# Side-chain edits in a minibinder against an S26 family signal peptidase

The binder covered a surface made mostly of loops, with a few strand residues and a short stretch of helix, on an S26 family signal peptidase from *Ferrimicrobium* sp. All structures and binding outcomes described here were computed and should not be taken as experimental results.

Target sequence: MRRRARLALSLPSLVMASGALAWAMVQRYEVVGDSMCPTLTHGDRLLVLKWRWVPVGRILVLQDSHSDDPFIKRLVRRSHSSIWVEGDNSLGSTDSRQLGWFSNKSVVGWAIYRYYPSSRAGSLIGE

Starting binder, 93 residues: QSAFEEAREMLEEEMGERARRLAEKKERVEELAREGDEDAEEEYDRLKDIYKEFRSDAKLFLHRKGGDISDEEAEEILEELEEEFGLDDFEGQ

A model of the two together, with the target as the first chain:
């Protein structure tokens, strides 16, 4: 005897599955230092969307092969497979102005939300 | 004149001003602590973390721009700069 169960995907199940997939694309990062002051402050904890196509003008996280730690800068320019990044605190940032172009492969993702501290929590997408 | 000396000069030229400003902030916070400022200890801890960022940036700079030097030589150059500006007090405290 064969029974074929037809499962209608419910709206709640589709919403939960989509949310789980979106959450898997997000990583946590903690800001170290003041290169992005006043926009970001040391100790800020961020959600980073793991997506290499970050819009110009937005905040991204990089991992260079010769750096032990990722770092956070603003994307100023993109040229083919290279990116030019700068910290918002020009006096406290060592960035493309000193180091030159970075490979787009160095991009970890787009910093989209600050979740800590609660007093400054909020979306970074307009930043 | 060796690769070591060239790298040292490049680091000092590029990041010496940043090191000097950090040292000035450190000294100011230490002065505020002597005057009894209640927030001085918290600000000192914040400067220690900013110093860690400076060290990380300096290592990356030496790696990308410092020419033909070893990792050990890069660390030595950084230590010399820190001693020059009195920043080695953060390290090891």
């Amino acid at each position: 005897m064969r029974r074929r169960a037809r499962l209608a995907l419910s709206l709640p199940s589709l919403v939960m599955a989509s949310g789980a997939l979106a959450w898997a694309m997000v990583q946590r990062y903690e800001v170290v230092g003041d290169s992005m002051c006043p926009t970001l402050t040391h100790g800020d904890r961020l959600l980073v969307l793991k997506w290499r196509w970050v819009p110009v003008g937005r905040i991204l996280v990089l991992q260079d092969s010769h750096s032990d730690d990722p770092f956070i800068k603003r994307l100023v320019r993109r040229s083919h497979s290279s990116i030019w990044v700068e910290g918002d605190n020009s006096l406290g940032s060592t960035d493309s102005r000193q180091l030159g172009w970075f490979s787009n492969k160095s991009v970890v993702g787009w910093a989209i939300y600050r979740y800590y501290p609660s007093s400054r929590a909020g979306s970074l997408i307009g930043e | 004149q060796s690769a070591f000396e060239e790298a040292r000069e490049m680091l000092e030229e590029e990041m010496g001003e940043r090191a000097r400003r950090l040292a000035e902030k450190k000294e100011r916070v230490e002065e505020l602590a002597r005057e009894g400022d209640e927030d001085a200890e918290e600000e000192y801890d914040r400067l220690k973390d900013i110093y860690k960022e400076f060290r990380s940036d300096a290592k990356l700079f030496l790696h990308r721009k410092g020419g033909d030097i070893s990792d050990e030589e890069a660390e030595e150059i950084l230590e010399e700069l820190e001693e020059e500006f009195g920043l080695d007090d953060f390290e090891g405290q």

Each candidate was made from, and compared with, the best design so far, termed the parent.

## 1. Ile50Val

The binder bearing Ile50Val was predicted to outperform the parent and replaced it. In binder helix 2, isoleucine had packed against target Asp34, whereas valine only grazed Gly33 and Asp34. Binder Met15 also gained contact with target Thr94. The shorter side chain may have let the helices settle more closely.

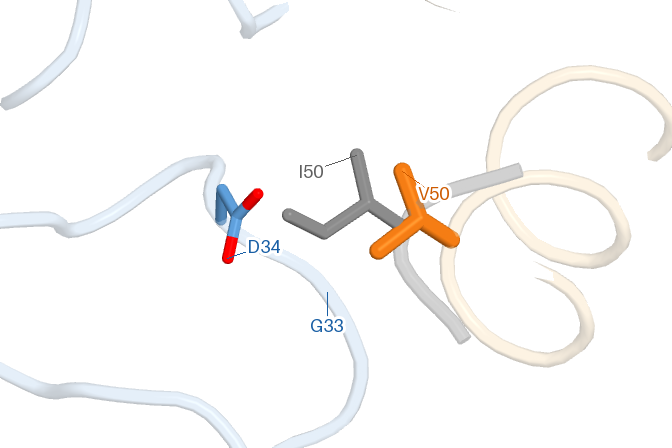
Ile50Val beside target Gly33 and Asp34, with the old side chain in gray, the new one in orange and target residues in blue. The close-ups each come from a single predicted structure, whose polar contacts are dashed; the description keeps to bonds found in a majority of the models.

## 2. Asp49Glu and Leu60Lys

With Asp49Glu and Leu60Lys, predicted engagement weakened, and the parent was kept. In helix 2, Asp49 had rested on target His42, and Leu60 on target His66, Phe71, Leu99 and Phe102. No reliable pose emerged for the candidate. A charge in that largely hydrophobic patch was a plausible cost, although the edits were not separated.

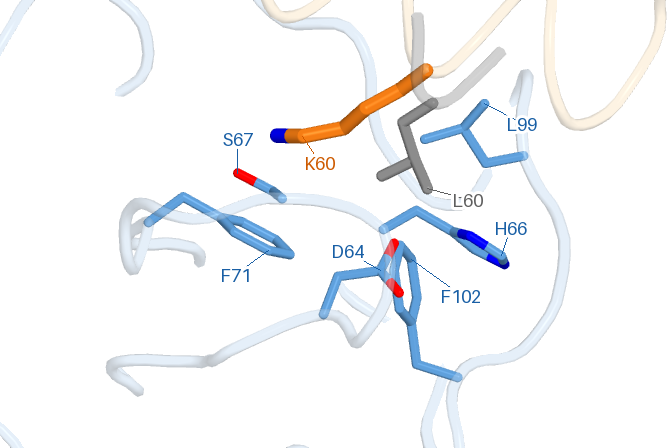
Leu60Lys among target His66, Phe71, Leu99 and Phe102.

## 3. Lys25Arg and Ser56His

Lys25Arg and Ser56His made for a better predicted binder, and both were carried forward. In helix 1, Arg25 formed a salt bridge with target Asp34, which lysine had scarcely reached. In helix 2, His56 kept serine's hydrogen bond to target Ser67, added one to the Asp69 backbone and packed against Phe71. Either gain could have contributed, and the imidazole ring seemed suited to a site both polar and aromatic.

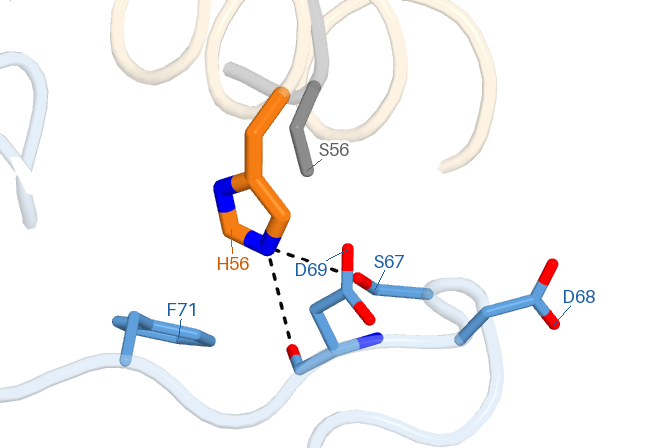
Ser56His near target Ser67, Asp69 and Phe71.

## 4. Arg64Phe

The binder bearing Arg64Phe was predicted to underperform the parent and was dropped. Binder Arg64, in helix 2, had formed a salt bridge with target Asp64, hydrogen-bonded to the Trp101 backbone and packed against His66 and Phe102. Phenylalanine lay against target Asp64, Leu99 and Phe102 without those polar bonds. Binder Met15, Arg18 and Glu53 also lost contacts, suggesting that the rigid ring disturbed the wider fit.

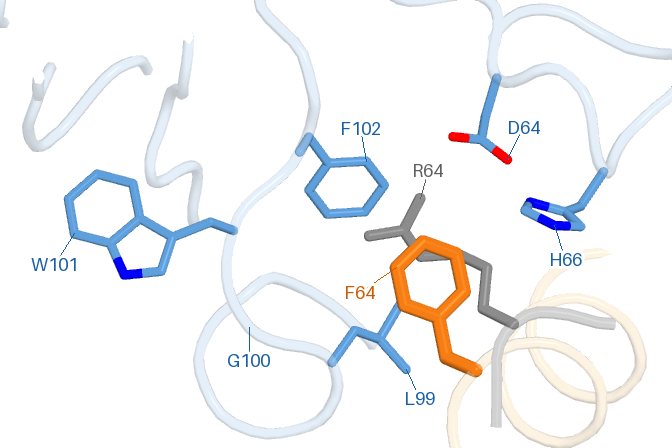
Arg64Phe near target Asp64, His66, Leu99, Trp101 and Phe102.

## 5. Arg64Met

The Arg64Met variant's predicted engagement remained about steady, and arginine was retained. Methionine also gave up the polar bonds, but kept the packing on target His66 and Phe102 and added Leu99. The salt bridge therefore appeared dispensable when a flexible chain filled the site well.

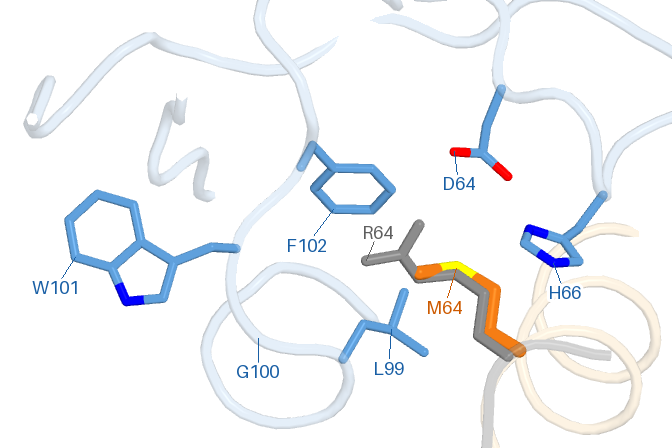
Arg64Met near target Asp64, His66, Leu99 and Phe102.

## 6. Val50Ala and Gly66Phe

Against the target, Val50Ala and Gly66Phe made for a better predicted binder, which became the parent. Alanine, like valine, only brushed target Gly33 and Asp34, and binder loop position 66 had no lasting target contact before or after. Binder Asp49 gained contact with target Val32, while binder Lys65 lost target Leu99. These shifts did not clearly explain the improvement.

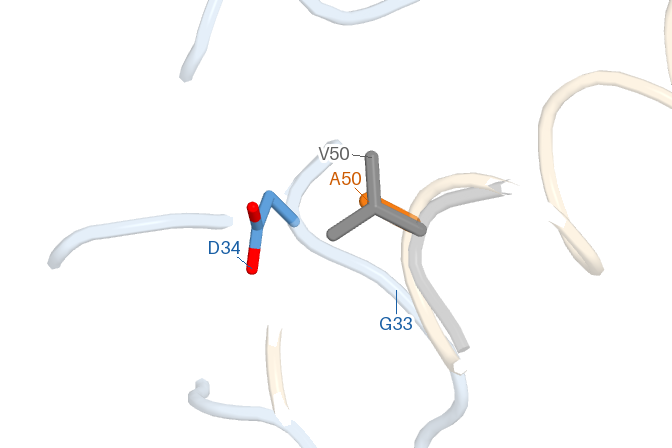
Val50Ala beside target Gly33 and Asp34.

## 7. Leu81Val

The binder bearing Leu81Val was predicted to perform like the parent, and the edit was not kept. Neither side chain at this helix 3 position made persistent contact with the target, consistent with the neutral result.

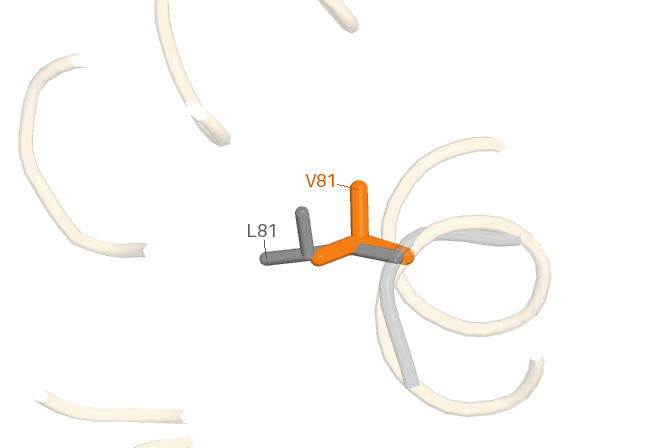
Leu81Val, with no target residue close enough to be drawn.

## 8. Asp49Glu and Arg64Gln

With Asp49Glu and Arg64Gln, predicted engagement fell sharply, and both were discarded. Binder Asp49 had packed against target Val32 and hydrogen-bonded to His42, while binder Arg64 had engaged target Asp64 and the Leu99 and Trp101 backbones. The candidate could not be placed with confidence. Glutamine may have lacked both arginine's charge and methionine's hydrophobic packing, but Asp49Glu, shared with candidate 2, could also have been responsible.

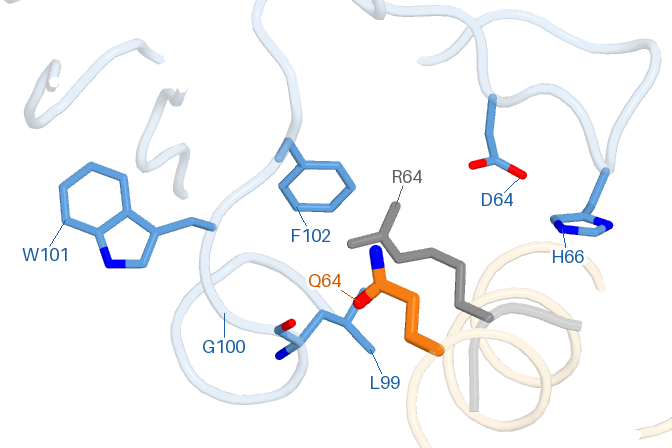
Arg64Gln near target Asp64, Leu99, Trp101 and Phe102.

## 9. Arg18Tyr and Arg25Glu

Arg18Tyr and Arg25Glu made for a far worse predicted binder, and the parent stood. In helix 1, Arg18 had hydrogen-bonded to target Thr94 and the Gly92 backbone, and Arg25 had paired with target Asp34. No dependable pose was obtained. Glutamate would be expected to repel Asp34, and tyrosine cannot reproduce arginine's bonding, so either edit could have hurt.

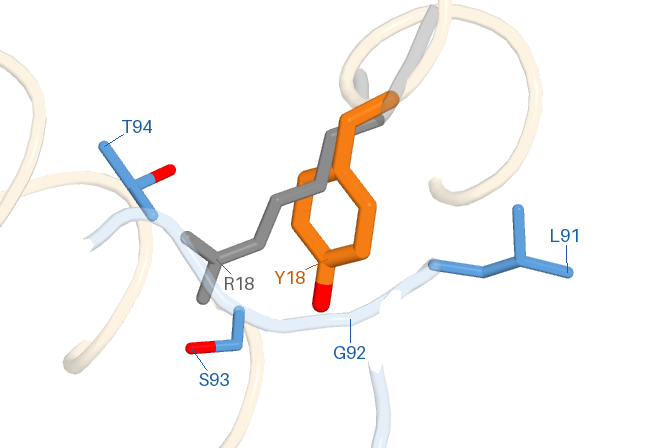
Arg18Tyr beside target Leu91, Gly92, Ser93 and Thr94.

## 10. Glu53Phe and Lys65Gly

The binder bearing Glu53Phe and Lys65Gly was predicted to fall far below the parent and was rejected. In helix 2, Glu53 had hydrogen-bonded to target Ser35 and the backbones of Asp34 and Ser35, while Lys65 had only skimmed target Gln98. The candidate's placement was uncertain. Phenylalanine cannot make those bonds, and glycine may have loosened the helix end, but their effects were not distinguished.

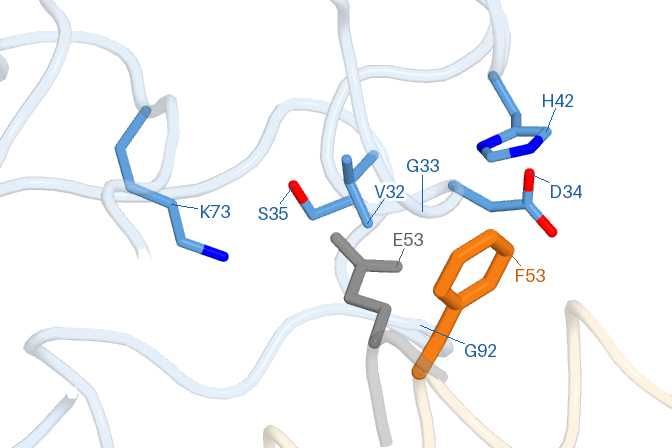
Glu53Phe near target Val32, Gly33, Asp34 and Ser35.

## 11. Glu14Asn

The Glu14Asn variant's predicted engagement strengthened, and it became the parent. In helix 1, asparagine packed against target Gln98, which glutamate had hardly touched. A short, neutral amide may have sat more comfortably there, although the change in contact was modest.

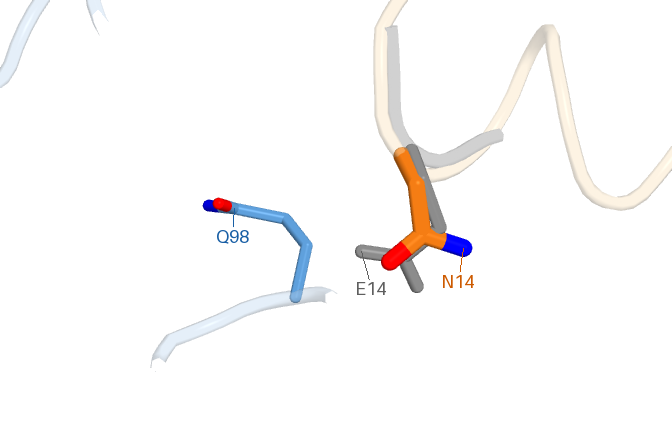
Glu14Asn beside target Gln98.

## 12. Arg21Lys and Arg64Tyr

Against the target, Arg21Lys and Arg64Tyr made for a far worse predicted binder, and neither was adopted. Arg21, in helix 1, had packed against target Leu91, and binder Arg64 had held its salt bridge and backbone bonds. No trustworthy pose resulted. The outcome echoed that of phenylalanine at binder position 64, though Arg21Lys may have contributed.

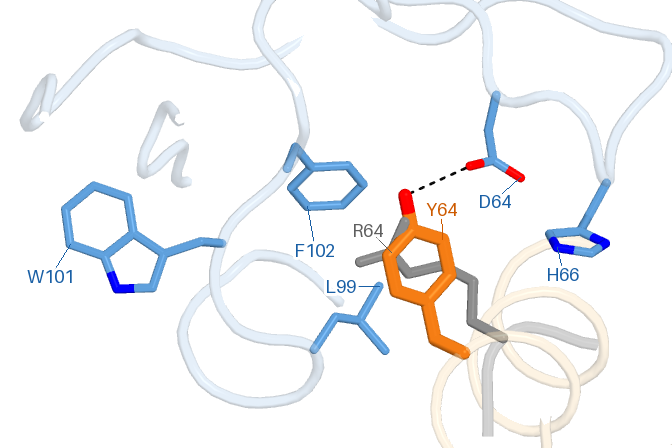
Arg64Tyr near target Asp64, His66, Leu99, Trp101 and Phe102.

## 13. Asp49Gly and Ala50Val

The binder bearing Asp49Gly and Ala50Val was predicted to outperform the parent, and both edits were kept. Glycine lost the hydrogen bond to target His42 and barely met the surface, while the restored valine now packed against target Gly33 and Asp34. Binder Glu53 gained contact with target Val32, despite lying close to the similarly charged Asp34. Removing the side chain at 49 may have let its neighbours approach the loop, but neither edit could be credited alone.

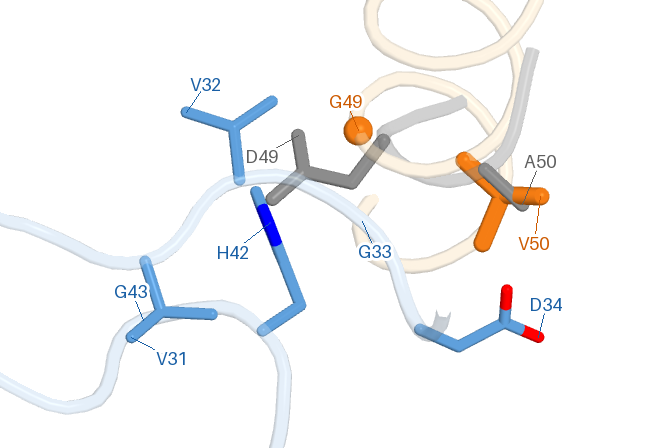
Asp49Gly and Ala50Val near target Val32, Gly33, Asp34 and His42.

## 14. Asn14Trp and His63Leu

With Asn14Trp and His63Leu, predicted engagement declined, and the parent was retained. Tryptophan packed against target Thr94 and Gln98, where asparagine had by then only lightly touched Gln98. In helix 2, Leu63 rested on target His66 as histidine had. However, binder Arg18 and Arg21 lost their packing on target Gly92 and Leu91, respectively. The bulky indole may have displaced helix 1, though a cost from Leu63 was not excluded.

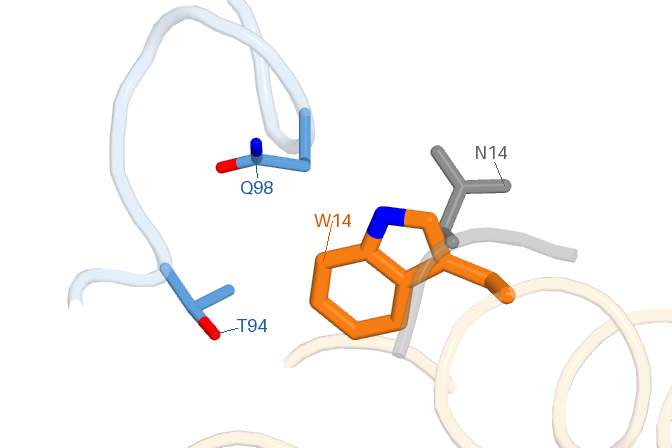
Asn14Trp beside target Thr94 and Gln98.

## 15. Glu53Gln

Glu53Gln made for a worse predicted binder and was not kept. Glutamine removed the like-charge pairing with target Asp34, but it also lost the hydrogen bonds to Asp34 and Ser35 and kept only the packing on Val32. The carboxylate's ability to accept bonds from this loop apparently outweighed the repulsion.

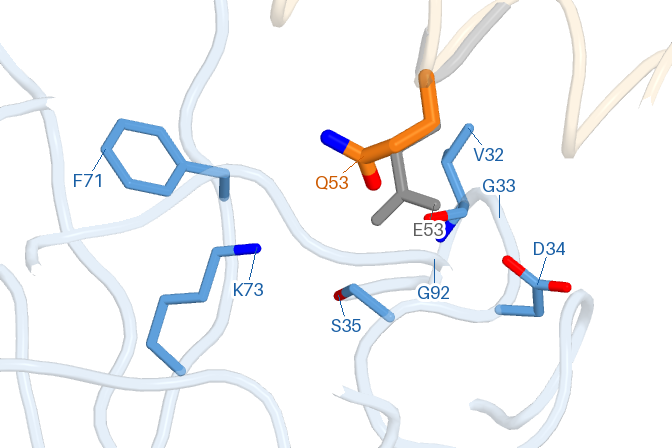
Glu53Gln near target Val32, Gly33, Asp34 and Ser35.

## 16. Arg18Tyr

The binder bearing Arg18Tyr alone was predicted to underperform the parent and was set aside. Tyrosine still packed against target Gly92 but lost the hydrogen bonds to its backbone and to Thr94, which probably explained the decline. The steeper drop in candidate 9 suggested an added cost from Arg25Glu, although the parents differed.

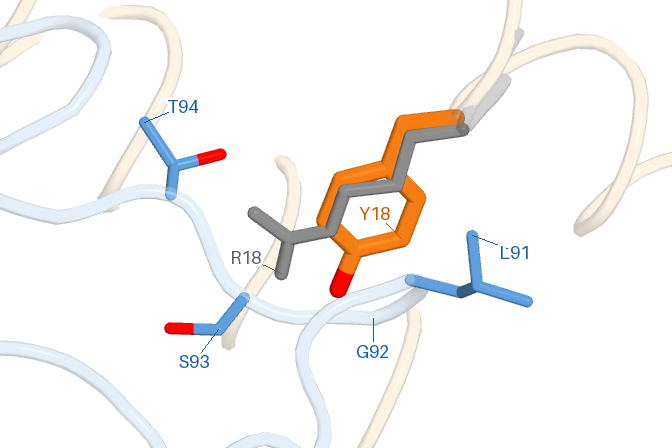
Arg18Tyr beside target Leu91, Gly92, Ser93 and Thr94.

## Final design and target preferences

Candidate 13 was the best overall, with a confidently modelled interface and far better predicted binding than the start. It carried Glu14Asn, Lys25Arg, Asp49Gly, Ile50Val, Ser56His and Gly66Phe.

Final sequence: QSAFEEAREMLEENMGERARRLAERKERVEELAREGDEDAEEEYDRLKGVYKEFRHDAKLFLHRKFGDISDEEAEEILEELEEEFGLDDFEGQ

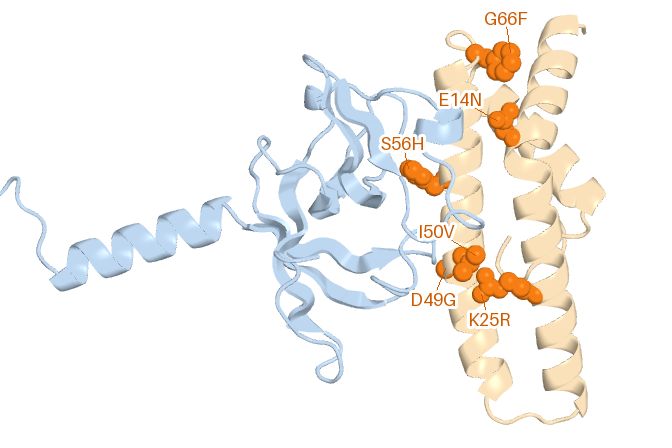
The final complex, with the target in pale blue, the binder in pale orange and side chains that differ from the start as orange spheres.

The predictions favored polar anchors on the target's loops: binder Arg18 bonding to target Gly92 and Thr94, and binder Glu53 to target Asp34 and Ser35. Binder Arg25, opposite target Asp34, and binder His56, against target Ser67, Asp69 and Phe71, were favored as a pair. The hydrophobic patch around target Phe71 and Leu99 was covered by binder Leu60 and Phe61. Binder position 64 suited a long, flexible side chain, either arginine or methionine. Compact residues fared well at binder positions 14, 49 and 50.

Single edits argued against phenylalanine at binder position 64, tyrosine at 18 and glutamine at 53. On the weaker evidence of paired edits, the predictions also disfavored glutamate at 25 or 49, lysine at 60, glutamine or tyrosine at 64, phenylalanine at 53 and tryptophan at 14.